Sequence changes in a minibinder for a Bet v I/Major latex protein domain-containing protein

Target, a Bet v I/Major latex protein domain-containing protein: MSLHGKLVSEIEIKCDGDIFYEVYRHRPHHISTMSPNNIQNVDVHEGEWGTVDSVIFWNFIHDGKEVVAKEKVEEIDEENKLIKKKIIEGDILEYYKSFYITVHVETKGENNLVTLIIEYEKKNANVPDPHTFMELILNVTKDIENYHIK

Starting binder: GDFKRRAEQFFYDEETGKEITIEIVLKYDGKTGELTLDPSINTDEPSEEIKKLAEDLYKSVLKAKKILLKIVN

All structures here come from a model, and the effects on binding are predicted from them rather than measured.

1. Q: What does F10N do in the loop after the binder's first strand? A: The mutant ranks about the same as the starting design, which remains the baseline. Asn10 loses the ring's packing against target His4, Gly5 and Lys6 and a hydrogen bond to Ser2, but still pairs with the His4 backbone. That pairing may matter more than the ring.

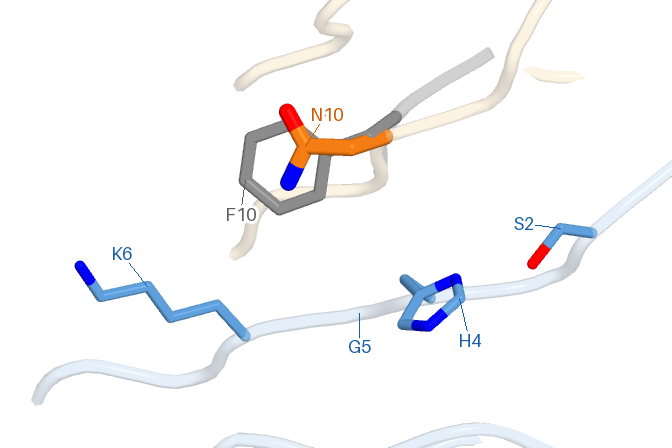
F10N, with the old side chain in gray, the new in orange, and target Ser2, His4, Gly5 and Lys6 in blue. Only one of the repeated predictions is pictured each time, with dashes for its possible hydrogen bonds; only those that persist from model to model count as bonds in the text.

2. Q: What if R5E reverses a charge on the strand while K59T removes one from the helix? A: Predicted binding is essentially unchanged. Glu5 keeps the hydrogen bond to target Ser9 but gives up arginine's bond to His131, packing against Met134 and salt bridge with Glu135. Binder position 59 makes no lasting contact either way. New hydrogen bonds from binder Ser60 may compensate.

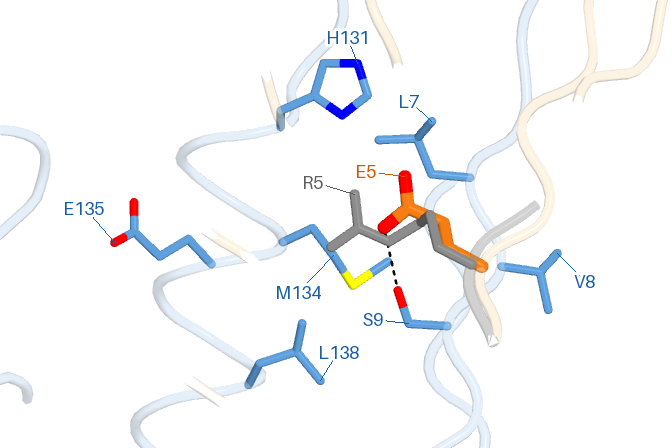
R5E beside target Ser9, His131, Met134 and Glu135.

3. Q: How does F3D on the strand fare with V61F in the helix? A: The modelled interface deteriorates sharply, leaving no reliable placement. Phe3 rests against target Ser9, Ile11 and Leu138, a largely nonpolar patch that probably suits aspartate poorly. Val61 only grazes target His131, but a ring there could cause crowding, so either change may be responsible.

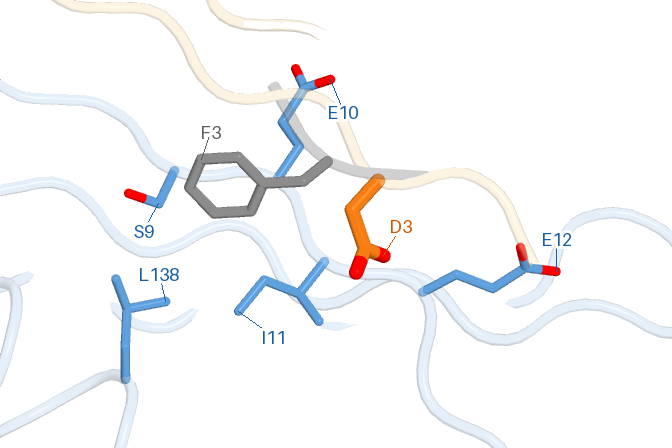
F3D near target Ser9, Ile11 and Leu138.

4. Q: What follows from F11P in the binder's loop? A: This mutant ranks far worse. Phe11 lies against target Ser2, whereas the proline version cannot be positioned with confidence. Proline removes the aromatic ring and restricts the backbone, which may disturb the loop in this particular sequence.

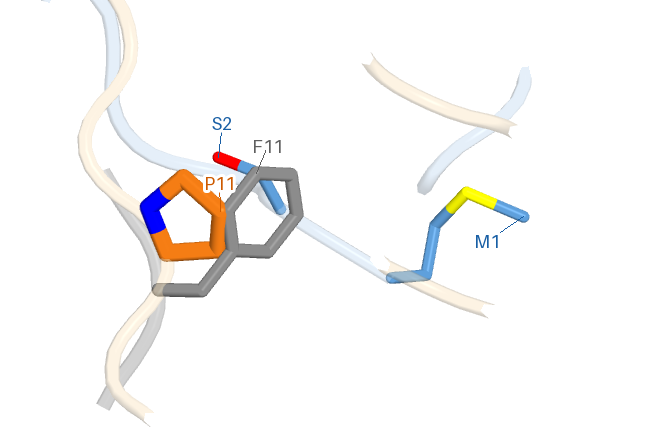
F11P laid onto the earlier design's pose, with target Met1 and Ser2.

5. Q: How does the helix take L57H? A: The ranking holds steady. Leucine and histidine both just brush target Asp129, suggesting that this peripheral position can accept a more polar side chain of moderate size.

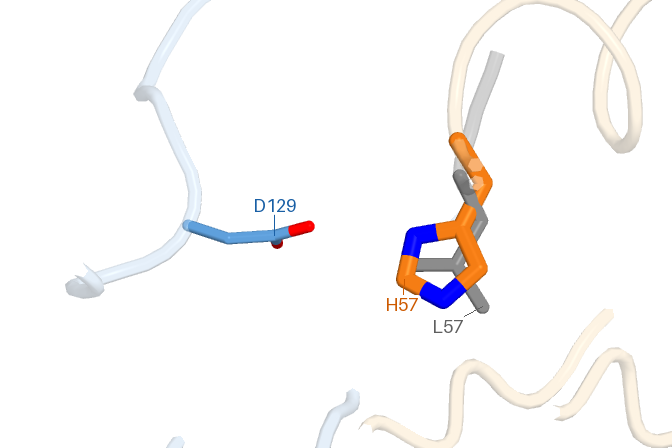
L57H next to target Asp129.

6. Q: Suppose R5I on the strand joins S60D and I71F in the helix? A: The modelled interface is about as good as before. Ile5 sheds arginine's polar contacts. Asp60 trades a hydrogen bond to target His131 for packing and sits near the like-charged Asp129, while Phe71 meets target Lys142 instead of Glu135, Leu138 and Asn139. Binder Asp2 also gains backbone pairing with target Glu12, so gains and losses may cancel.

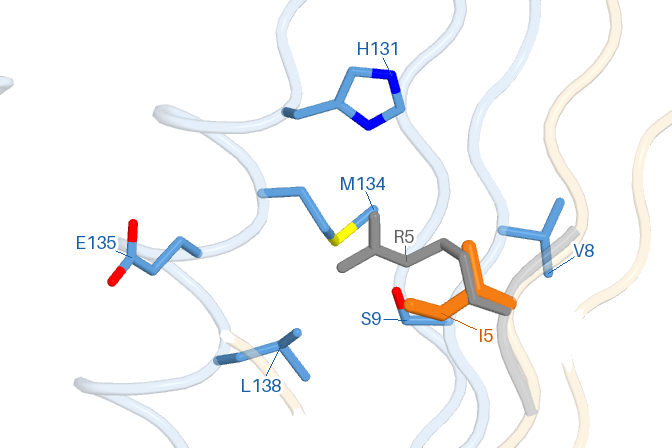
R5I with target Val8, Ser9, His131 and Glu135.

7. Q: What about V72R, near the end of the helix? A: It is predicted to diminish binding, and no dependable pose emerges. Val72 makes only glancing contact with target Ile11, but a long, charged side chain may be hard to accommodate beside that nonpolar residue.

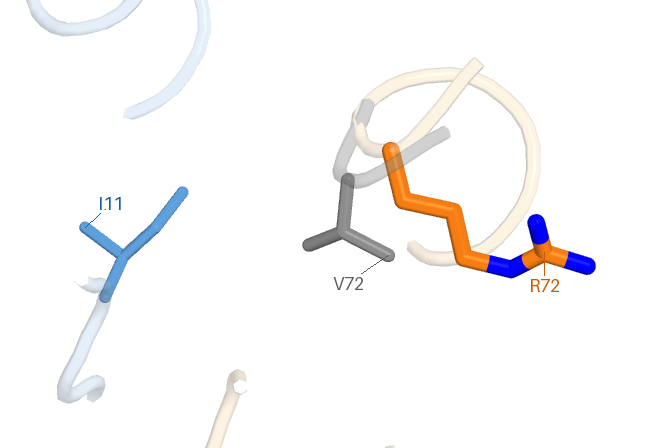
V72R beside target Ile11.

8. Q: What does R5L do on the strand? A: It is predicted to boost binding greatly, and this mutant becomes the baseline. Leu5 only skims target Val8, Ser9 and His131, without arginine's hydrogen bonds or salt bridge, while binder Ser60 gains a hydrogen bond to target Asp129. The contacts hardly explain so large a gain. Perhaps leucine is easier to bury here than a charge; any similar benefit from isoleucine could have been masked by its accompanying changes.

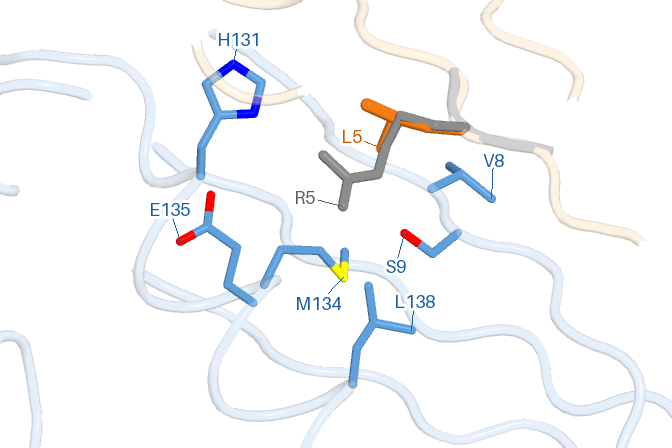
R5L among target Val8, Ser9, His131, Met134 and Glu135.

9. Q: Where does A7G on the strand lead, with E49D and I67W in the helix? A: The mutant ranks far below the baseline. Trp67 extends its packing from target Glu135 to Met134 and Leu138, Asp49 loses a faint contact with target Met1, and position 7 stays marginal. Glycine may loosen the strand, or tryptophan may crowd its neighbors; broader packing at one site guarantees nothing.

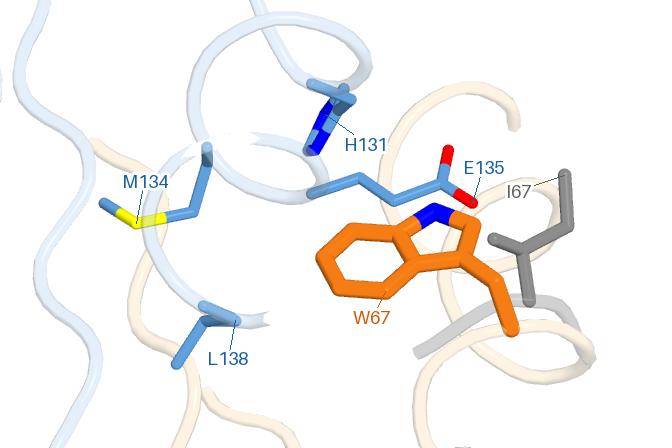
I67W with target Met134, Glu135 and Leu138.

10. Q: What comes of K4F and A7L on the strand, plus V72L in the helix? A: The modelled interface deteriorates, and the binder shifts. Position 4 pairs with the backbone of target Glu12 instead of Glu10, Leu7 presses against target Ser9, and Leu72 loses valine's packing against target Ile11. Binder Phe10 also unpairs from target His4, suggesting that the added bulk upsets the strand alignment.

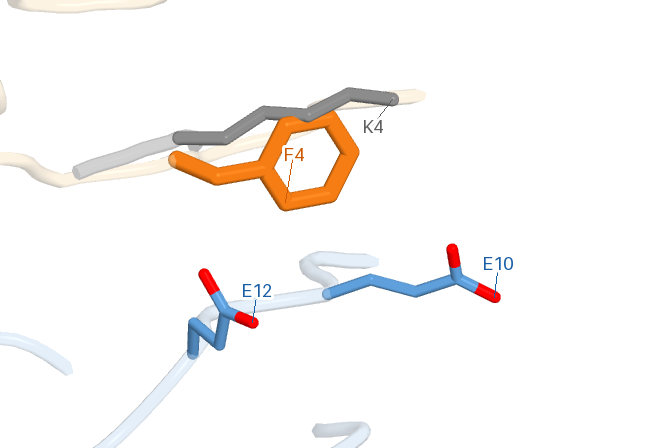
K4F with target Glu10 and Glu12, the old binder laid onto the new pose.

11. Q: What happens when S60N exchanges one polar helix residue for another? A: The change is predicted to diminish binding. Ser60 hydrogen-bonds to target Asp129 and His131, whereas Asn60 engages only Asp129. Binder Gln9 loses its bond to that aspartate, and binder Ala64 its packing against the histidine. The larger amide probably fits this spot less neatly.

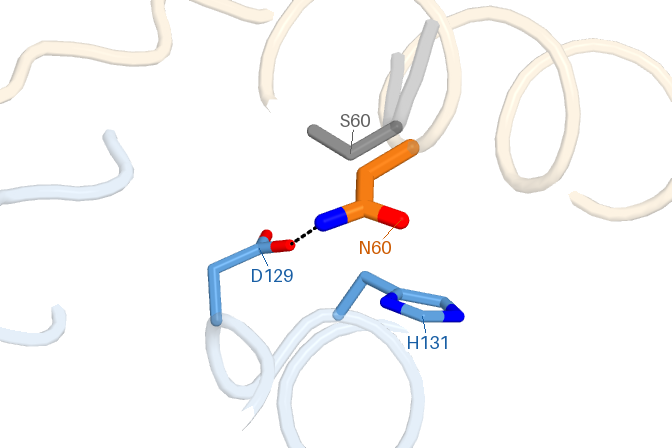
S60N beside target Asp129 and His131.

12. Q: How do E8W on the strand and L57R and S60T in the helix work together? A: They rank far worse. Trp8 leans on target Val8, but its backbone no longer pairs with target Lys6. Arg57 finds no stable partner, and Thr60 lacks serine's bonds to target Asp129 and His131. Lost hydrogen bonding is a plausible cause, though no single change is isolated.

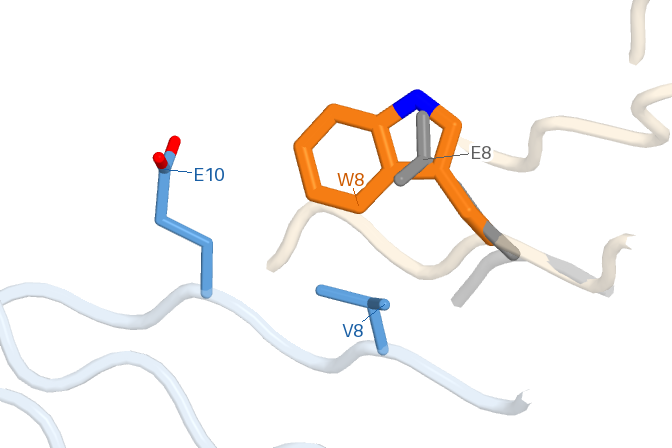
E8W with target Val8 and Glu10, the old binder laid onto the new pose.

13. Q: What if R6Y and L57Y put tyrosines on both strand and helix? A: The pair is predicted to diminish binding. Tyr6 keeps the backbone pairing with target Val8, removes a like charge near Lys6 and reaches Glu10, while Tyr57 settles against target Asp129. Binder Lys4 loses its own packing against Glu10, but the contacts give no clear explanation.

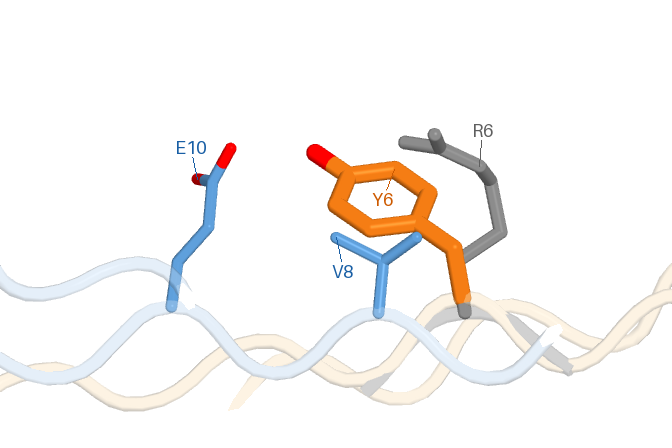
R6Y alongside target Val8 and Glu10.

14. Q: What is the effect of D2S and Q9L on the strand, with F11P in the loop? A: The modelled interface improves, and all three enter the baseline. Ser2 in the binder removes a negative charge near target Glu12. Leu9 exchanges a hydrogen bond to target Asp129 for light contact with His4, Gly5 and Tyr120, and Pro11 grazes target Met1 and Ser2. Relief of repulsion may help. Since F11P alone ranks far worse in the starting design, its effect appears to depend on, or be outweighed by, the other changes.

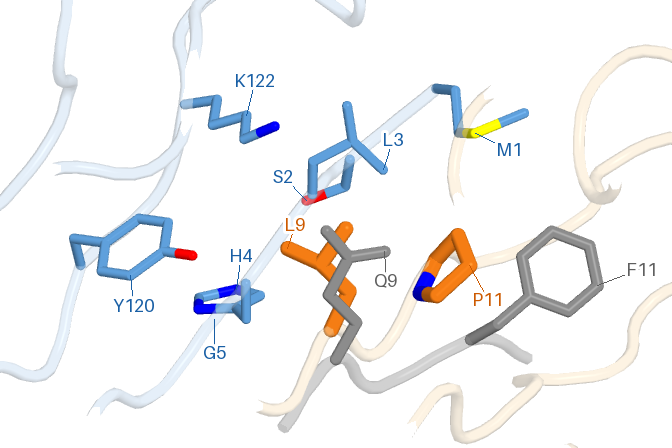
Q9L and F11P near target Met1, Ser2, His4, Gly5 and Tyr120.

15. Q: How does the strand respond to K4W and L9A? A: This mutant ranks worse. Trp4 retains backbone pairing with target Glu10 and adds hydrogen bonding to Ser9 and Glu10 and packing against Val8. Ala9 no longer reaches target Tyr120. The contacts look richer and leave the result unexplained, although Leu9 may fill space usefully.

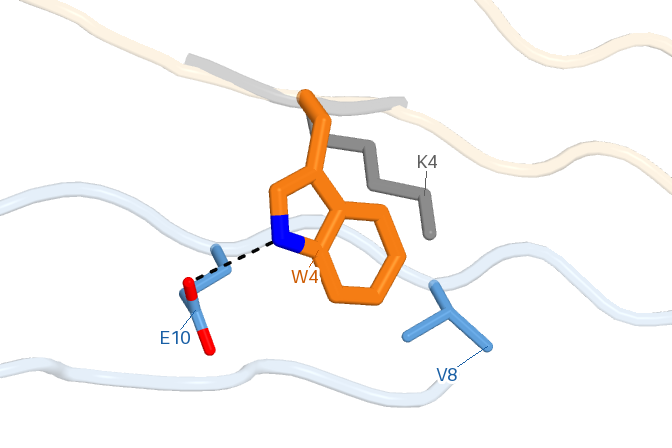
K4W beside target Val8 and Glu10.

16. Q: What does L5E do on the strand of this baseline? A: It is predicted to diminish binding severely, with no trustworthy pose. Leu5 sits lightly by target Val8, Ser9 and His131, where burying a charge is probably costly. This agrees with the second mutant: glutamate can roughly match arginine while both fall well short of leucine.

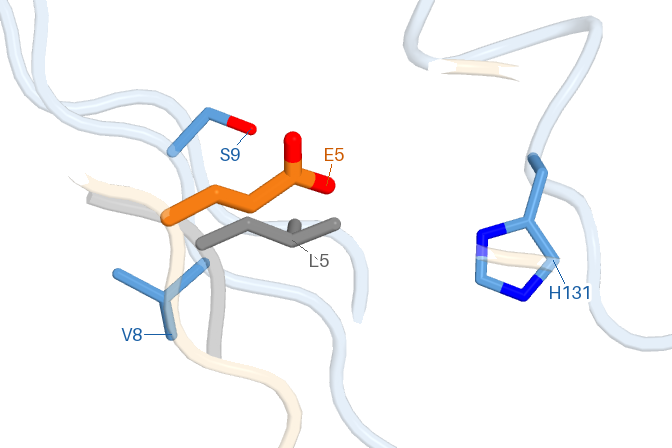
L5E with target Val8, Ser9 and His131.

17. Q: And if V61I and A64I enlarge two helix side chains? A: The mutant ranks better and becomes the baseline. Ile64 keeps alanine's contact with target His131 and reaches Met134, while Ile61 has no persistent target contact. Binder Leu5, Lys63 and Ile67 gain packing against target Ser9, His131 and Leu138, respectively. Ile64 plausibly fills a gap, though Ile61 could contribute from within the binder.

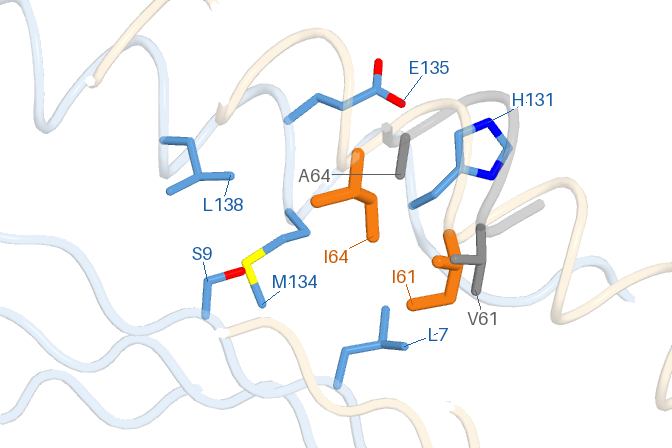
A64I and V61I near target His131, Met134 and Leu138.

18. Q: What results from R6L on the strand and S60L in the helix? A: The modelled interface deteriorates greatly, and the binder's placement becomes uncertain. In the baseline, Arg6 pairs with the backbone of target Val8, and Ser60 nestles against target His131 and hydrogen-bonds to it. Leucine at 60 adds bulk and lacks a hydroxyl, a likely difficulty, but R6L may share the blame.

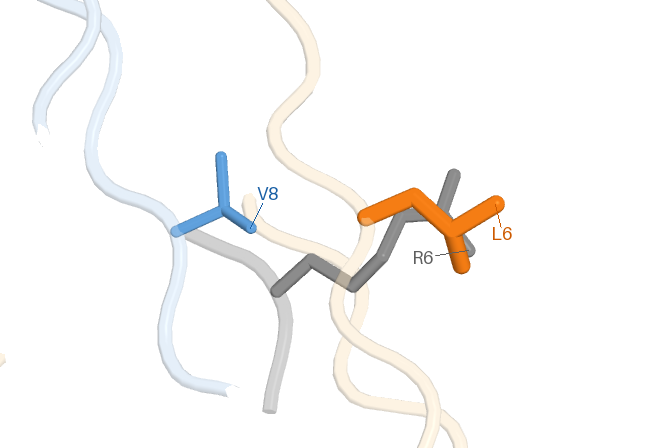
R6L laid onto the earlier design's pose, with target Val8.

The best design overall is mutant 17, which carries D2S, R5L, Q9L, F11P, V61I and A64I and ranks far better than the start: GSFKLRAELFPYDEETGKEITIEIVLKYDGKTGELTLDPSINTDEPSEEIKKLAEDLYKSILKIKKILLKIVN

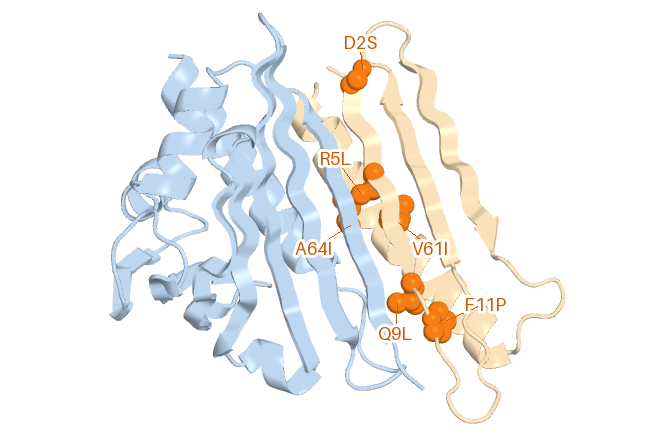
The final complex, with the target pale blue, the binder pale orange and side chains that differ from the start as orange spheres.

The predictions favor a binder that lays a strand along the target's strand and a helix against its helix. In the confidently modelled final interface, binder Lys4, Arg6, Glu8, Phe10 and Tyr12 pair through their backbones with target Glu10, Val8, Lys6, His4 and Ser2. Nonpolar binder Ile64, Ile67, Leu68 and Ile71 together cover target His131, Met134, Glu135, Leu138 and Lys142.

The clearest side-chain preferences in the binder are leucine rather than a charge at position 5, and a small hydrogen-bonding serine at 60, beside target His131. Combined changes give more tentative support to a neutral residue at 2, phenylalanine at 3, leucine at 9 and isoleucines at 61 and 64. The predictions disfavor arginine at 72, proline at 11 introduced alone into the starting design, and bulky combinations that gain packing at the expense of backbone pairing.